User: What surface does this 76-residue minibinder cover on its target, the molybdopterin synthase sulfur carrier subunit from Betaproteobacteria?

Target: MRKGSKMIKVLFFGPVAERIGGNALQVEHRPGICLQDVRDELAAQYPQAFEIVCFAAANGEHVRDMSLPLADNSEVAFMARFSGG

Starting binder: SARARFERMLGRAFIQVARGFSLEELRNYTVEQFIERARRLGKPEEDIQFAAIFREELLKGNPEALEAFYAKVRAQ

Co-folded model of the target and the binder:
């Protein structure tokens, strides 16, 4: 059993990473945590970054259902959309 | 790595979208021009957005790698 593996790794790209001021953060994993919980916790800390978030991904795949439960050591990404003209 | 896995997700979208572009267009279009052209080519909006994220990250970090990714577009 790995010690200290109660983590979800969160990655940021593009304008979201700029507003975070970095490319990655960690969130503590707990039983029952879902993608929406991770988004809500980070949005409370970085409201200006999360106001532009339009896409989420988990474990290398685009996710539309924010109720997706996350296992320990899951990997999550948040991204903005570009404004097109 | 975790980042590489997400970059592959974005890169798959880039490969699909970039089929309609020349290498010079991929080098030189603004993100707005890229998106507009991809929409005119009928690409799905989510693929366009992921492709744009991939292209912008590549151009910022390692623009010389674009030719290698374009070769993958051609090899499809």
């Amino acid at each position: 059993m790995r010690k200290g593996s109660k983590m979800i790794k969160v990655l940021f790209f593009g304008p979201v990473a700029e507003r975070i001021g970095g490319n990655a953060l960690q969130v503590e994993h707990r039983p029952g945590i879902c993608l929406q919980d991770v988004r809500d916790e980070l949005a409370a800390q970085y409201p200006q970054a999360f106001e532009i978030v339009c896409f989420a991904a988990a474990n290398g795949e685009h996710v539309r259902d924010m109720s997706l439960p996350l296992a320990d050591n899951s990997e999550v990404a948040f991204m903005a959309r570009f404004s097109g003209g | 790595s975790a980042r590489a896995r997400f970059e592959r997700m974005l890169g798959r979208a880039f490969i699909q979208v970039a089929r309609g572009f020349s290498l010079e267009e991929l080098r030189n279009y603004t993100v707005e021009q890229f998106i507009e052209r991809a929409r005119r080519l009928g690409k799905p909006e989510e693929d366009i957005q992921f492709a744009a994220i991939f292209r912008e990250e590549l151009l910022k970090g390692n623009p010389e790698a674009l030719e290698a990714f374009y070769a993958k577009v051609r090899a499809q």

Expert: Binder helix 1 lies across the target's strands around Leu11, Phe13 and Ala57, while helices 3 and 4 meet its tail near Phe82. All structures and outcomes here are computed, not measured.

User: Binder Ile53 touches target Met79 and Phe82, and binder Glu57 hydrogen-bonds to the target's Gly14 backbone. Does I53M+E57H weaken binding?

Expert: Yes, in the prediction. Met53 adds target Phe55, but His57 makes no steady contact. The lost hydrogen bond may matter, though neither change is isolated.

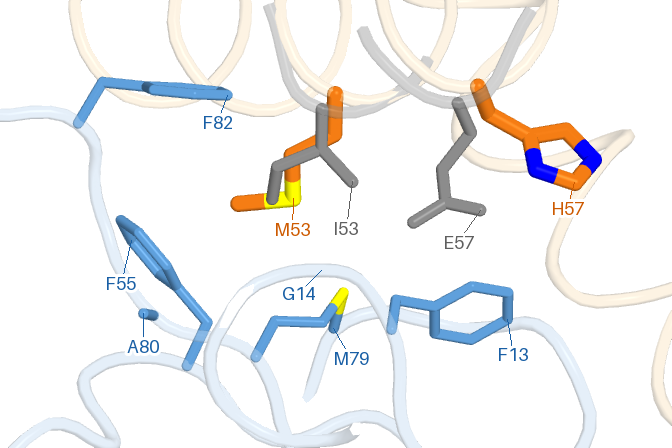
I53M+E57H near target Gly14, Met79 and Phe82, with old side chains gray, new ones orange and target residues blue. Each close-up shows one of several predicted models, with close polar atoms joined by dashes; the text goes by what most predictions agree on, which may be fewer bonds.

User: Binder Arg5 and Glu46 form salt bridges with target Glu75 and Arg64, respectively. Suppose we introduce R5W+E46Y?

Expert: Predicted binding decreases. Both rings find contacts, but these apparently cannot replace two charge pairs and Arg5's hydrogen bond to target Asn59.

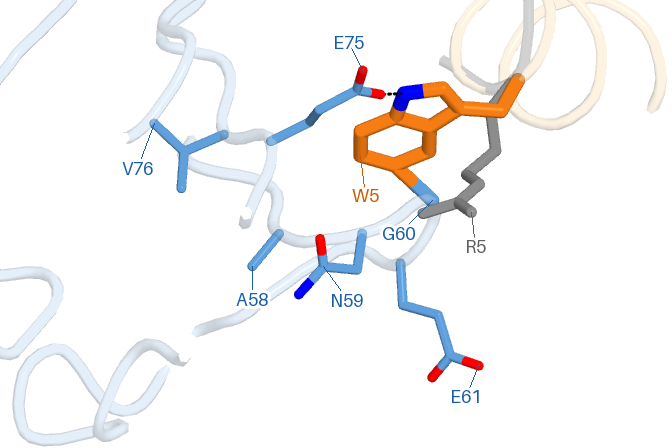
R5W near target Asn59, Gly60 and Glu75.

User: Binder Phe6 nestles among target Leu11, Phe13, Ala57 and Ala77; binder Leu10 touches Phe13 too. Is binding preserved, improved or reduced following F6W+L10V?

Expert: Reduced, as modelled. Trp6 reaches only target Phe13 and Met79, and Val10 loses contact. Tryptophan is probably too large for this hollow.

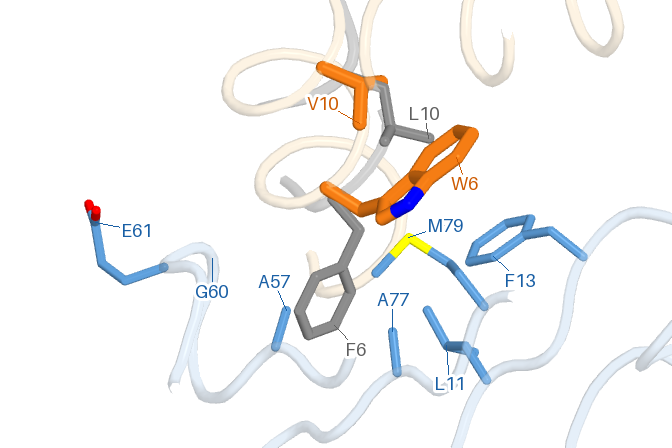
F6W+L10V near target Leu11, Phe13 and Met79.

User: Binder Arg3 lies against target Leu11 and Phe13 and hydrogen-bonds to Phe12's backbone; binder Glu36 grazes target Gly85. What happens with R3T+E36S?

Expert: Predicted binding gets weaker. Thr3 only brushes target Leu11 and Ser36 loses contact, suggesting insufficient reach.

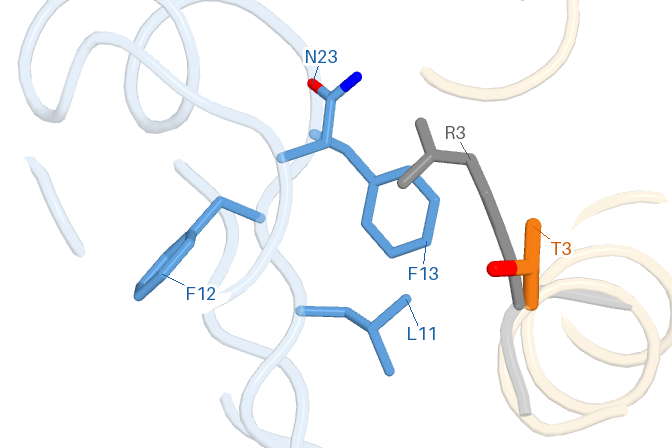
R3T near target Leu11, Phe12 and Phe13.

User: Binder Phe50 rests on target Phe55 and His62, near binder Ile53. Would F50L+I53K compromise the hold?

Expert: Yes, severely in the prediction, which finds no reliable arrangement. Losing a ring while adding charge beside target Met79 and Phe82 plausibly spoils hydrophobic packing.

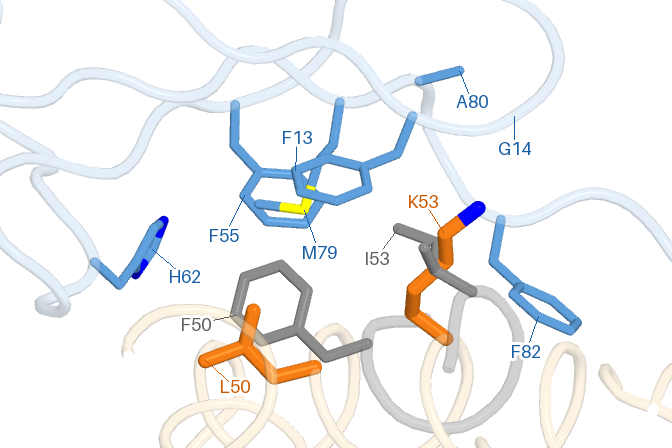
F50L+I53K near target Phe55, Met79 and Phe82.

User: Binder Gln49 touches target Phe55 and Arg81 and hydrogen-bonds to Phe82's backbone; binder Lys60 skims target Glu18. With Arg3 changing too, does R3H+Q49L+K60A weaken binding?

Expert: Yes, predicted binding falls sharply, leaving the placement uncertain. Leucine's side chain cannot hydrogen-bond, which may contribute.

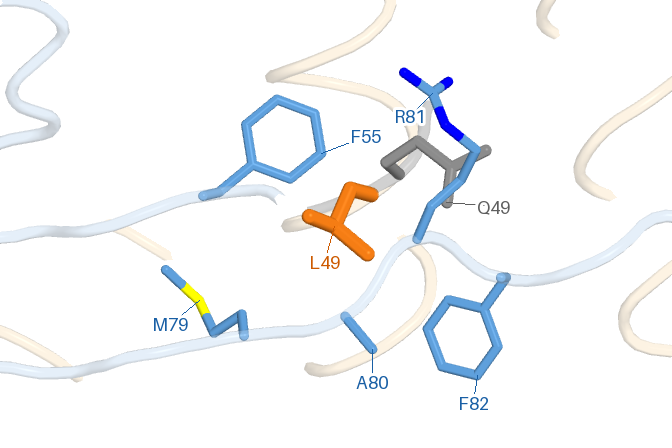
Q49L near target Phe55, Arg81 and Phe82.

User: Binder Arg37 has no steady contact, and binder Glu45 pairs with target Arg81. Suppose we introduce R37K+E45D?

Expert: Predicted binding increases, making this the baseline. Asp45 keeps the salt bridge, Lys37 stays clear, and binder Lys60 pairs with target Glu18. That pair also appears in the weaker R5W+E46Y design, so it is an incomplete explanation.

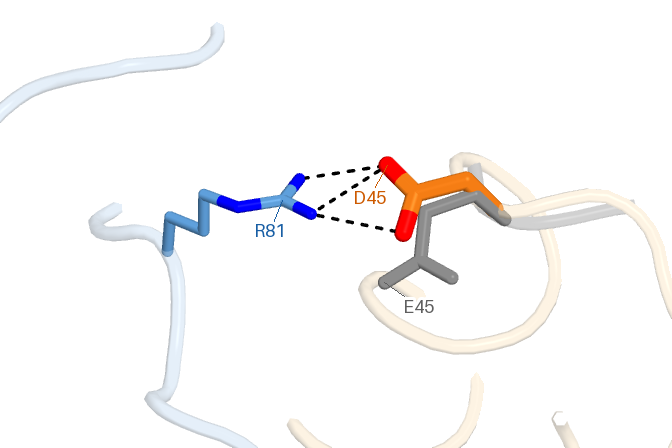
E45D near target Arg81.

User: Binder Met9 covers target Ala57 and Gly60 through His62, and binder Leu10 meets target Phe13. Is binding preserved, improved or reduced following M9K+L10I?

Expert: Greatly reduced in the prediction, with no dependable complex. Lysine's charge may be costly where methionine packs, and isoleucine's branching could also interfere.

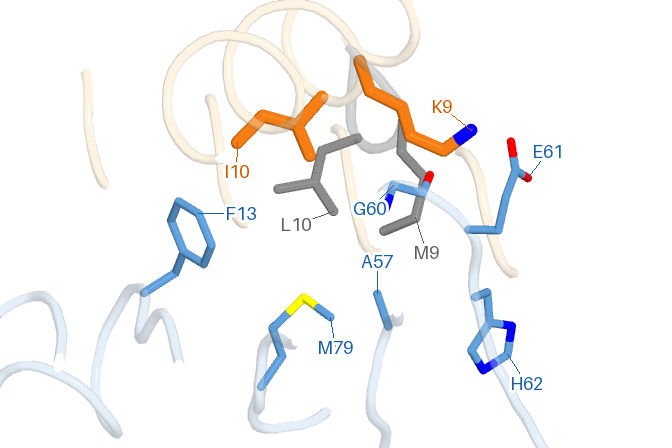
M9K+L10I near target Phe13, Ala57 and His62.

User: Binder Glu56 touches target Phe82, while binder Phe54 and Val73 lack steady contacts. What happens with F54L+E56Q+V73A?

Expert: Predicted binding improves, and this becomes the baseline. Gln56 still touches target Phe82; the other two stay clear. A neutral amide may suit that ring better, but the contacts do not settle which change helps.

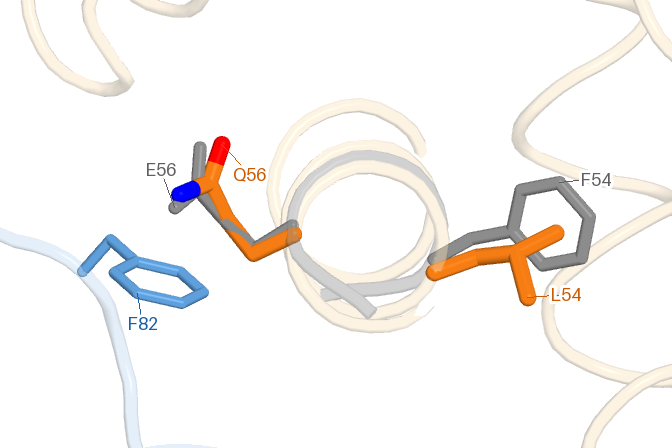
F54L+E56Q near target Phe82.

User: Binder Arg12 and Lys60 pair with target Glu61 and Glu18, and binder Glu57 meets target Phe13 and Gly14. Would R12Y+E57K+K60I compromise the hold?

Expert: Yes, the predicted hold is far weaker, and no convincing pose emerges. Removing two salt-bridge partners while reversing another charge is probably too disruptive.

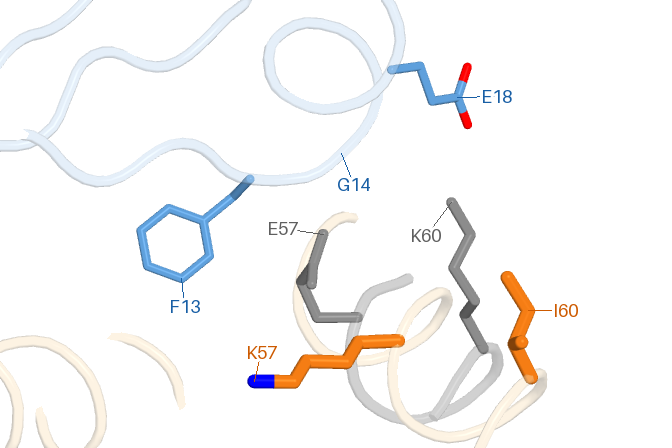
E57K+K60I near target Phe13, Gly14 and Glu18.

User: Does E57L alone, at that same contact with target Phe13 and Gly14, weaken binding?

Expert: Yes, as modelled. Leu57 still touches target Phe13 but loses the Gly14 hydrogen bond, suggesting that packing alone is insufficient here.

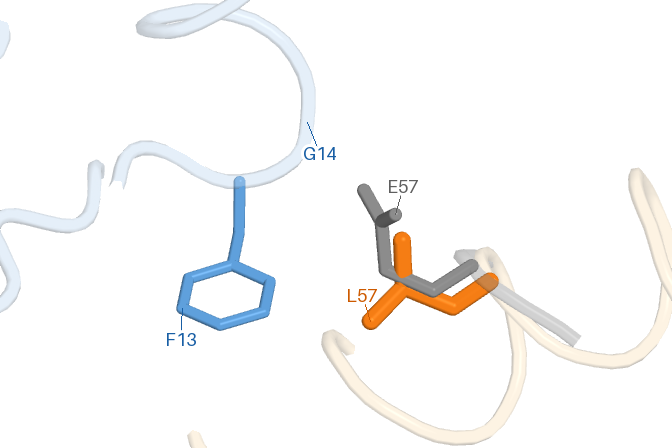
E57L near target Phe13 and Gly14.

User: Binder Leu10 now grazes target Phe13 and Met79, and binder Glu46 pairs with target Arg64. Suppose we introduce L10I+E46A?

Expert: Predicted binding decreases steeply. Ile10 still grazes target Phe13, while Ala46 merely brushes target Phe55 and His62. The missing salt bridge is the likelier cause.

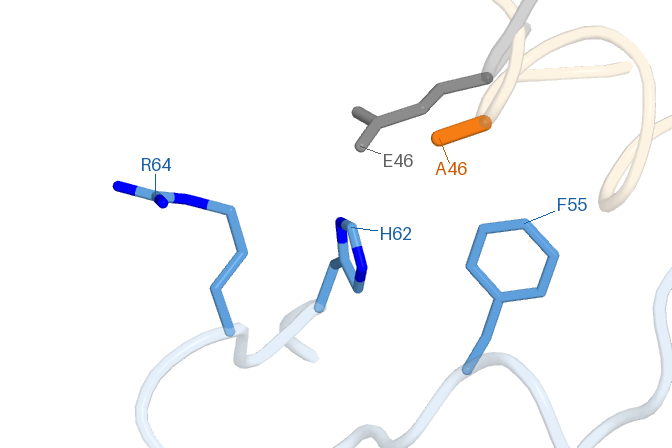
E46A near target Phe55, His62 and Arg64.

User: Binder Ala2 sits against target Leu11 and Glu75. Is binding preserved, improved or reduced following A2Y?

Expert: Much reduced, the prediction says. Tyr2 keeps both contacts and adds target Lys9, so contacts alone do not explain it. The ring may crowd a close approach.

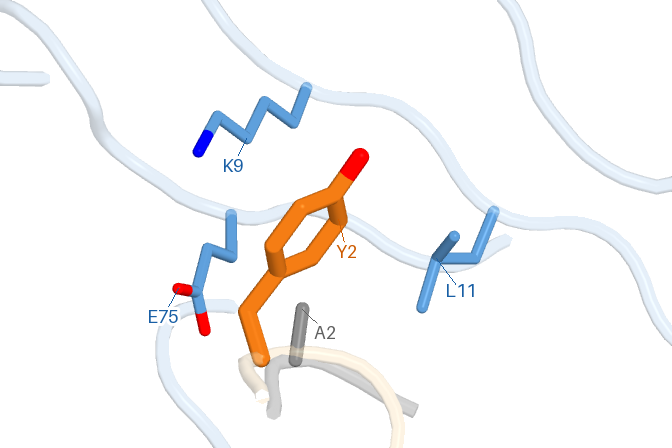
A2Y near target Lys9, Leu11 and Glu75.

User: Binder Phe6 fills its hollow, Glu46 pairs with target Arg64, and Phe50 covers target Phe55 and His62. What happens with F6L+E46Q+F50K?

Expert: Predicted binding gets much weaker. Leu6 keeps only target Leu11, Phe13 and Ala77. Gln46 trades the salt bridge for a hydrogen bond to target His62, and Lys50 loses target Phe55. All three losses could contribute.

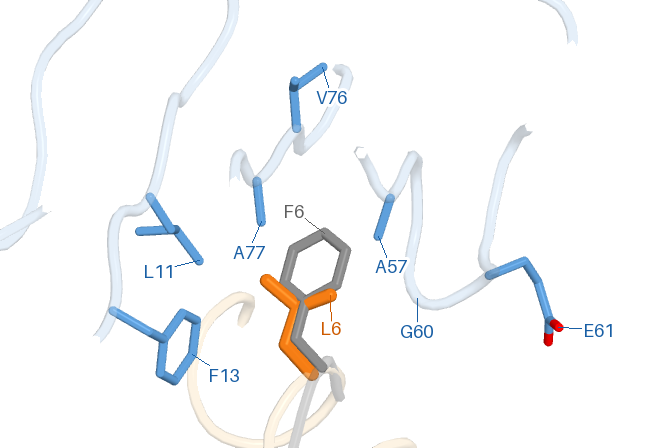
F6L near target Leu11, Phe13 and Ala77.

User: Binder Ala68, in helix 5, has no steady target contact. Would A68K compromise the hold?

Expert: Unlikely; the predicted hold stays about the same, probably because Lys68 is also clear of the target. The baseline keeps alanine.

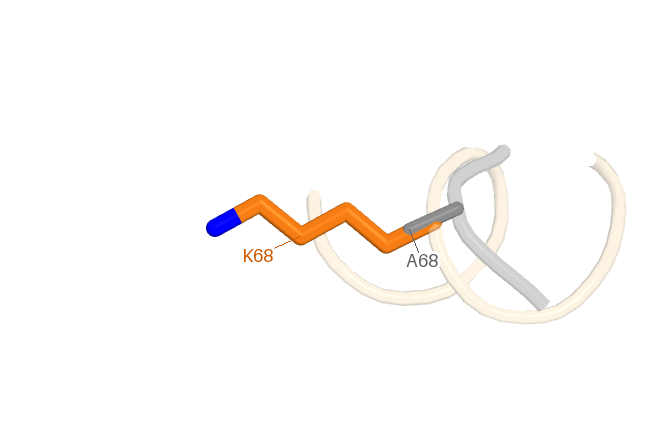
A68K, with no target residue close enough to draw.

User: Binder Arg12 pairs with target Glu61, Phe50 rests on target Phe55, and Glu57 bonds to target Gly14. Does R12P+F50D+E57Q weaken binding?

Expert: Yes, drastically in the prediction, with no trustworthy placement. Proline may distort helix 1, and aspartate is a poor substitute for aromatic packing.

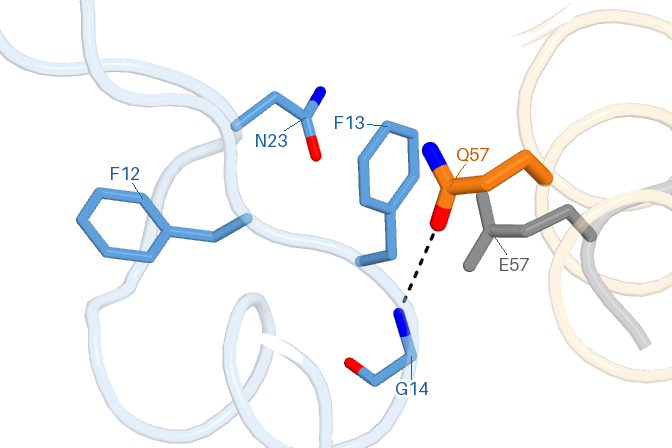
E57Q near target Phe13 and Gly14.

User: Binder Arg39 sits near the like-charged target Arg81, and binder Ile53 touches target Phe13, Met79 and Phe82. Suppose we introduce R39Q+I53Y?

Expert: Predicted binding decreases markedly. Gln39 leaves the interface and Tyr53 keeps isoleucine's partners, but contacts shift elsewhere. Tyrosine's bulk may outweigh any relief from repulsion.

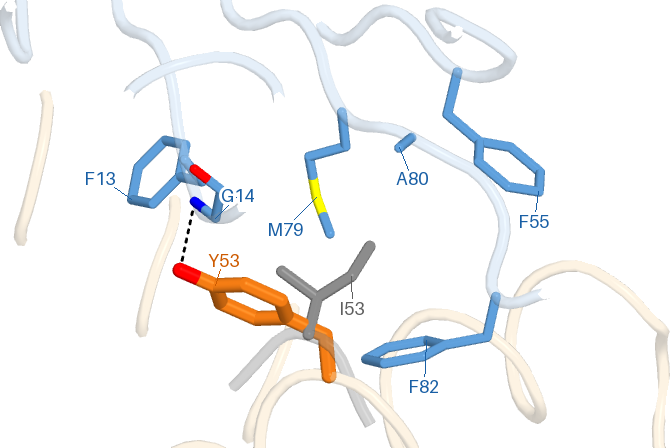
I53Y near target Phe13, Met79 and Phe82.

User: Binder Phe69, in helix 5, has no steady target contact. Is binding preserved, improved or reduced following F69W?

Expert: Improved, as modelled, so this becomes the baseline. Trp69 also stays off the target, leaving the gain unexplained by contacts. It might steady the binder's own fold.

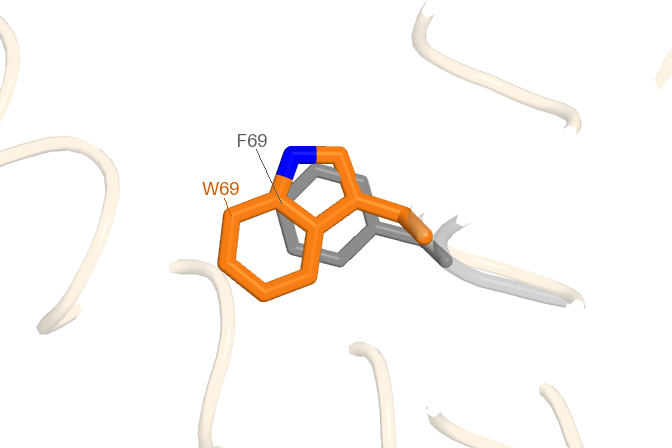
F69W, with no target residue close enough to draw.

User: Binder Met9 covers target Ala57 and Gly60 through His62; binder Ile35 touches target Phe82 and Gly84. What happens with M9R+I35L?

Expert: Predicted binding gets far weaker. Arg9 only skims target Gly60 and Glu61, while Leu35 touches target Phe82 and Ser83. As with lysine, charge at binder position 9 seems ill-suited, though neither is tested alone.

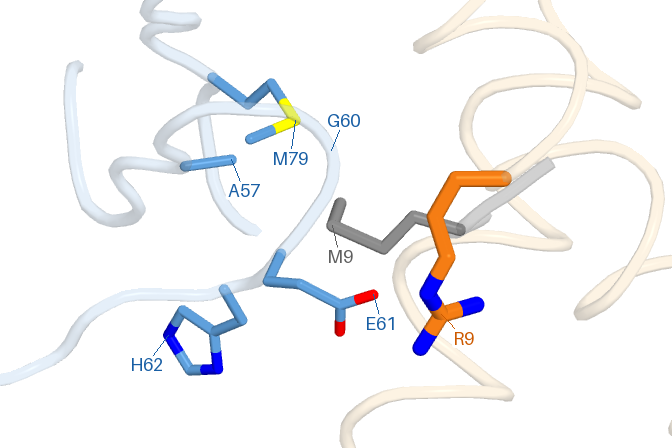
M9R near target Ala57, Gly60 and Glu61.

User: Which design comes out best?

Expert: The one carrying R37K+E45D+F54L+E56Q+F69W+V73A, predicted to bind far better than the start through a confidently modelled interface.

Final binder: SARARFERMLGRAFIQVARGFSLEELRNYTVEQFIEKARRLGKPDEDIQFAAILRQELLKGNPEALEAWYAKARAQ

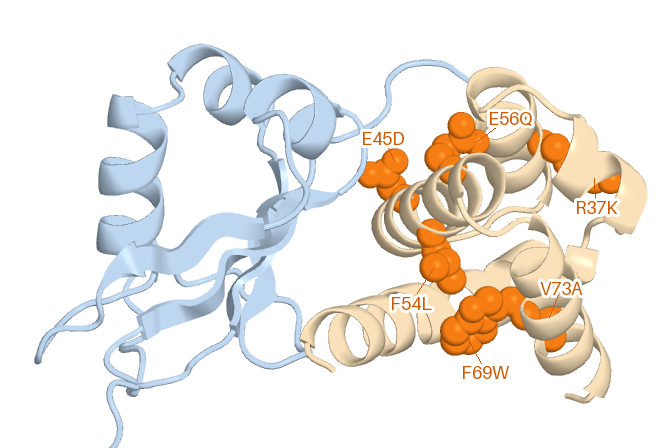
The final complex, with the target pale blue, the binder pale orange and changed side chains as orange spheres.

User: So what does this target want from a binder?

Expert: The predictions favor closely fitted hydrophobic groups. In binder helix 1, that means a small Ala2, Phe6 in the hollow by target Leu11 and Phe13, and Met9 over target Ala57. In helix 4, Phe50 covers target Phe55, and Ile53 meets target Met79 and Phe82.

Around these, they favor a long side chain at binder position 3, backbone hydrogen bonds from binder Gln49 and Glu57, and complementary charges: binder Arg5, Arg12, Asp45 and Glu46 opposite target Glu75, Glu61, Arg81 and Arg64, respectively.

They disfavor bulky rings at binder positions 2 and 53, resizing Phe6, charge at 9, 50 or 53, and removing those polar partners, although most of this evidence comes from combined changes. The predicted gains come from modest changes at the rim or away from the interface that leave the central contacts intact.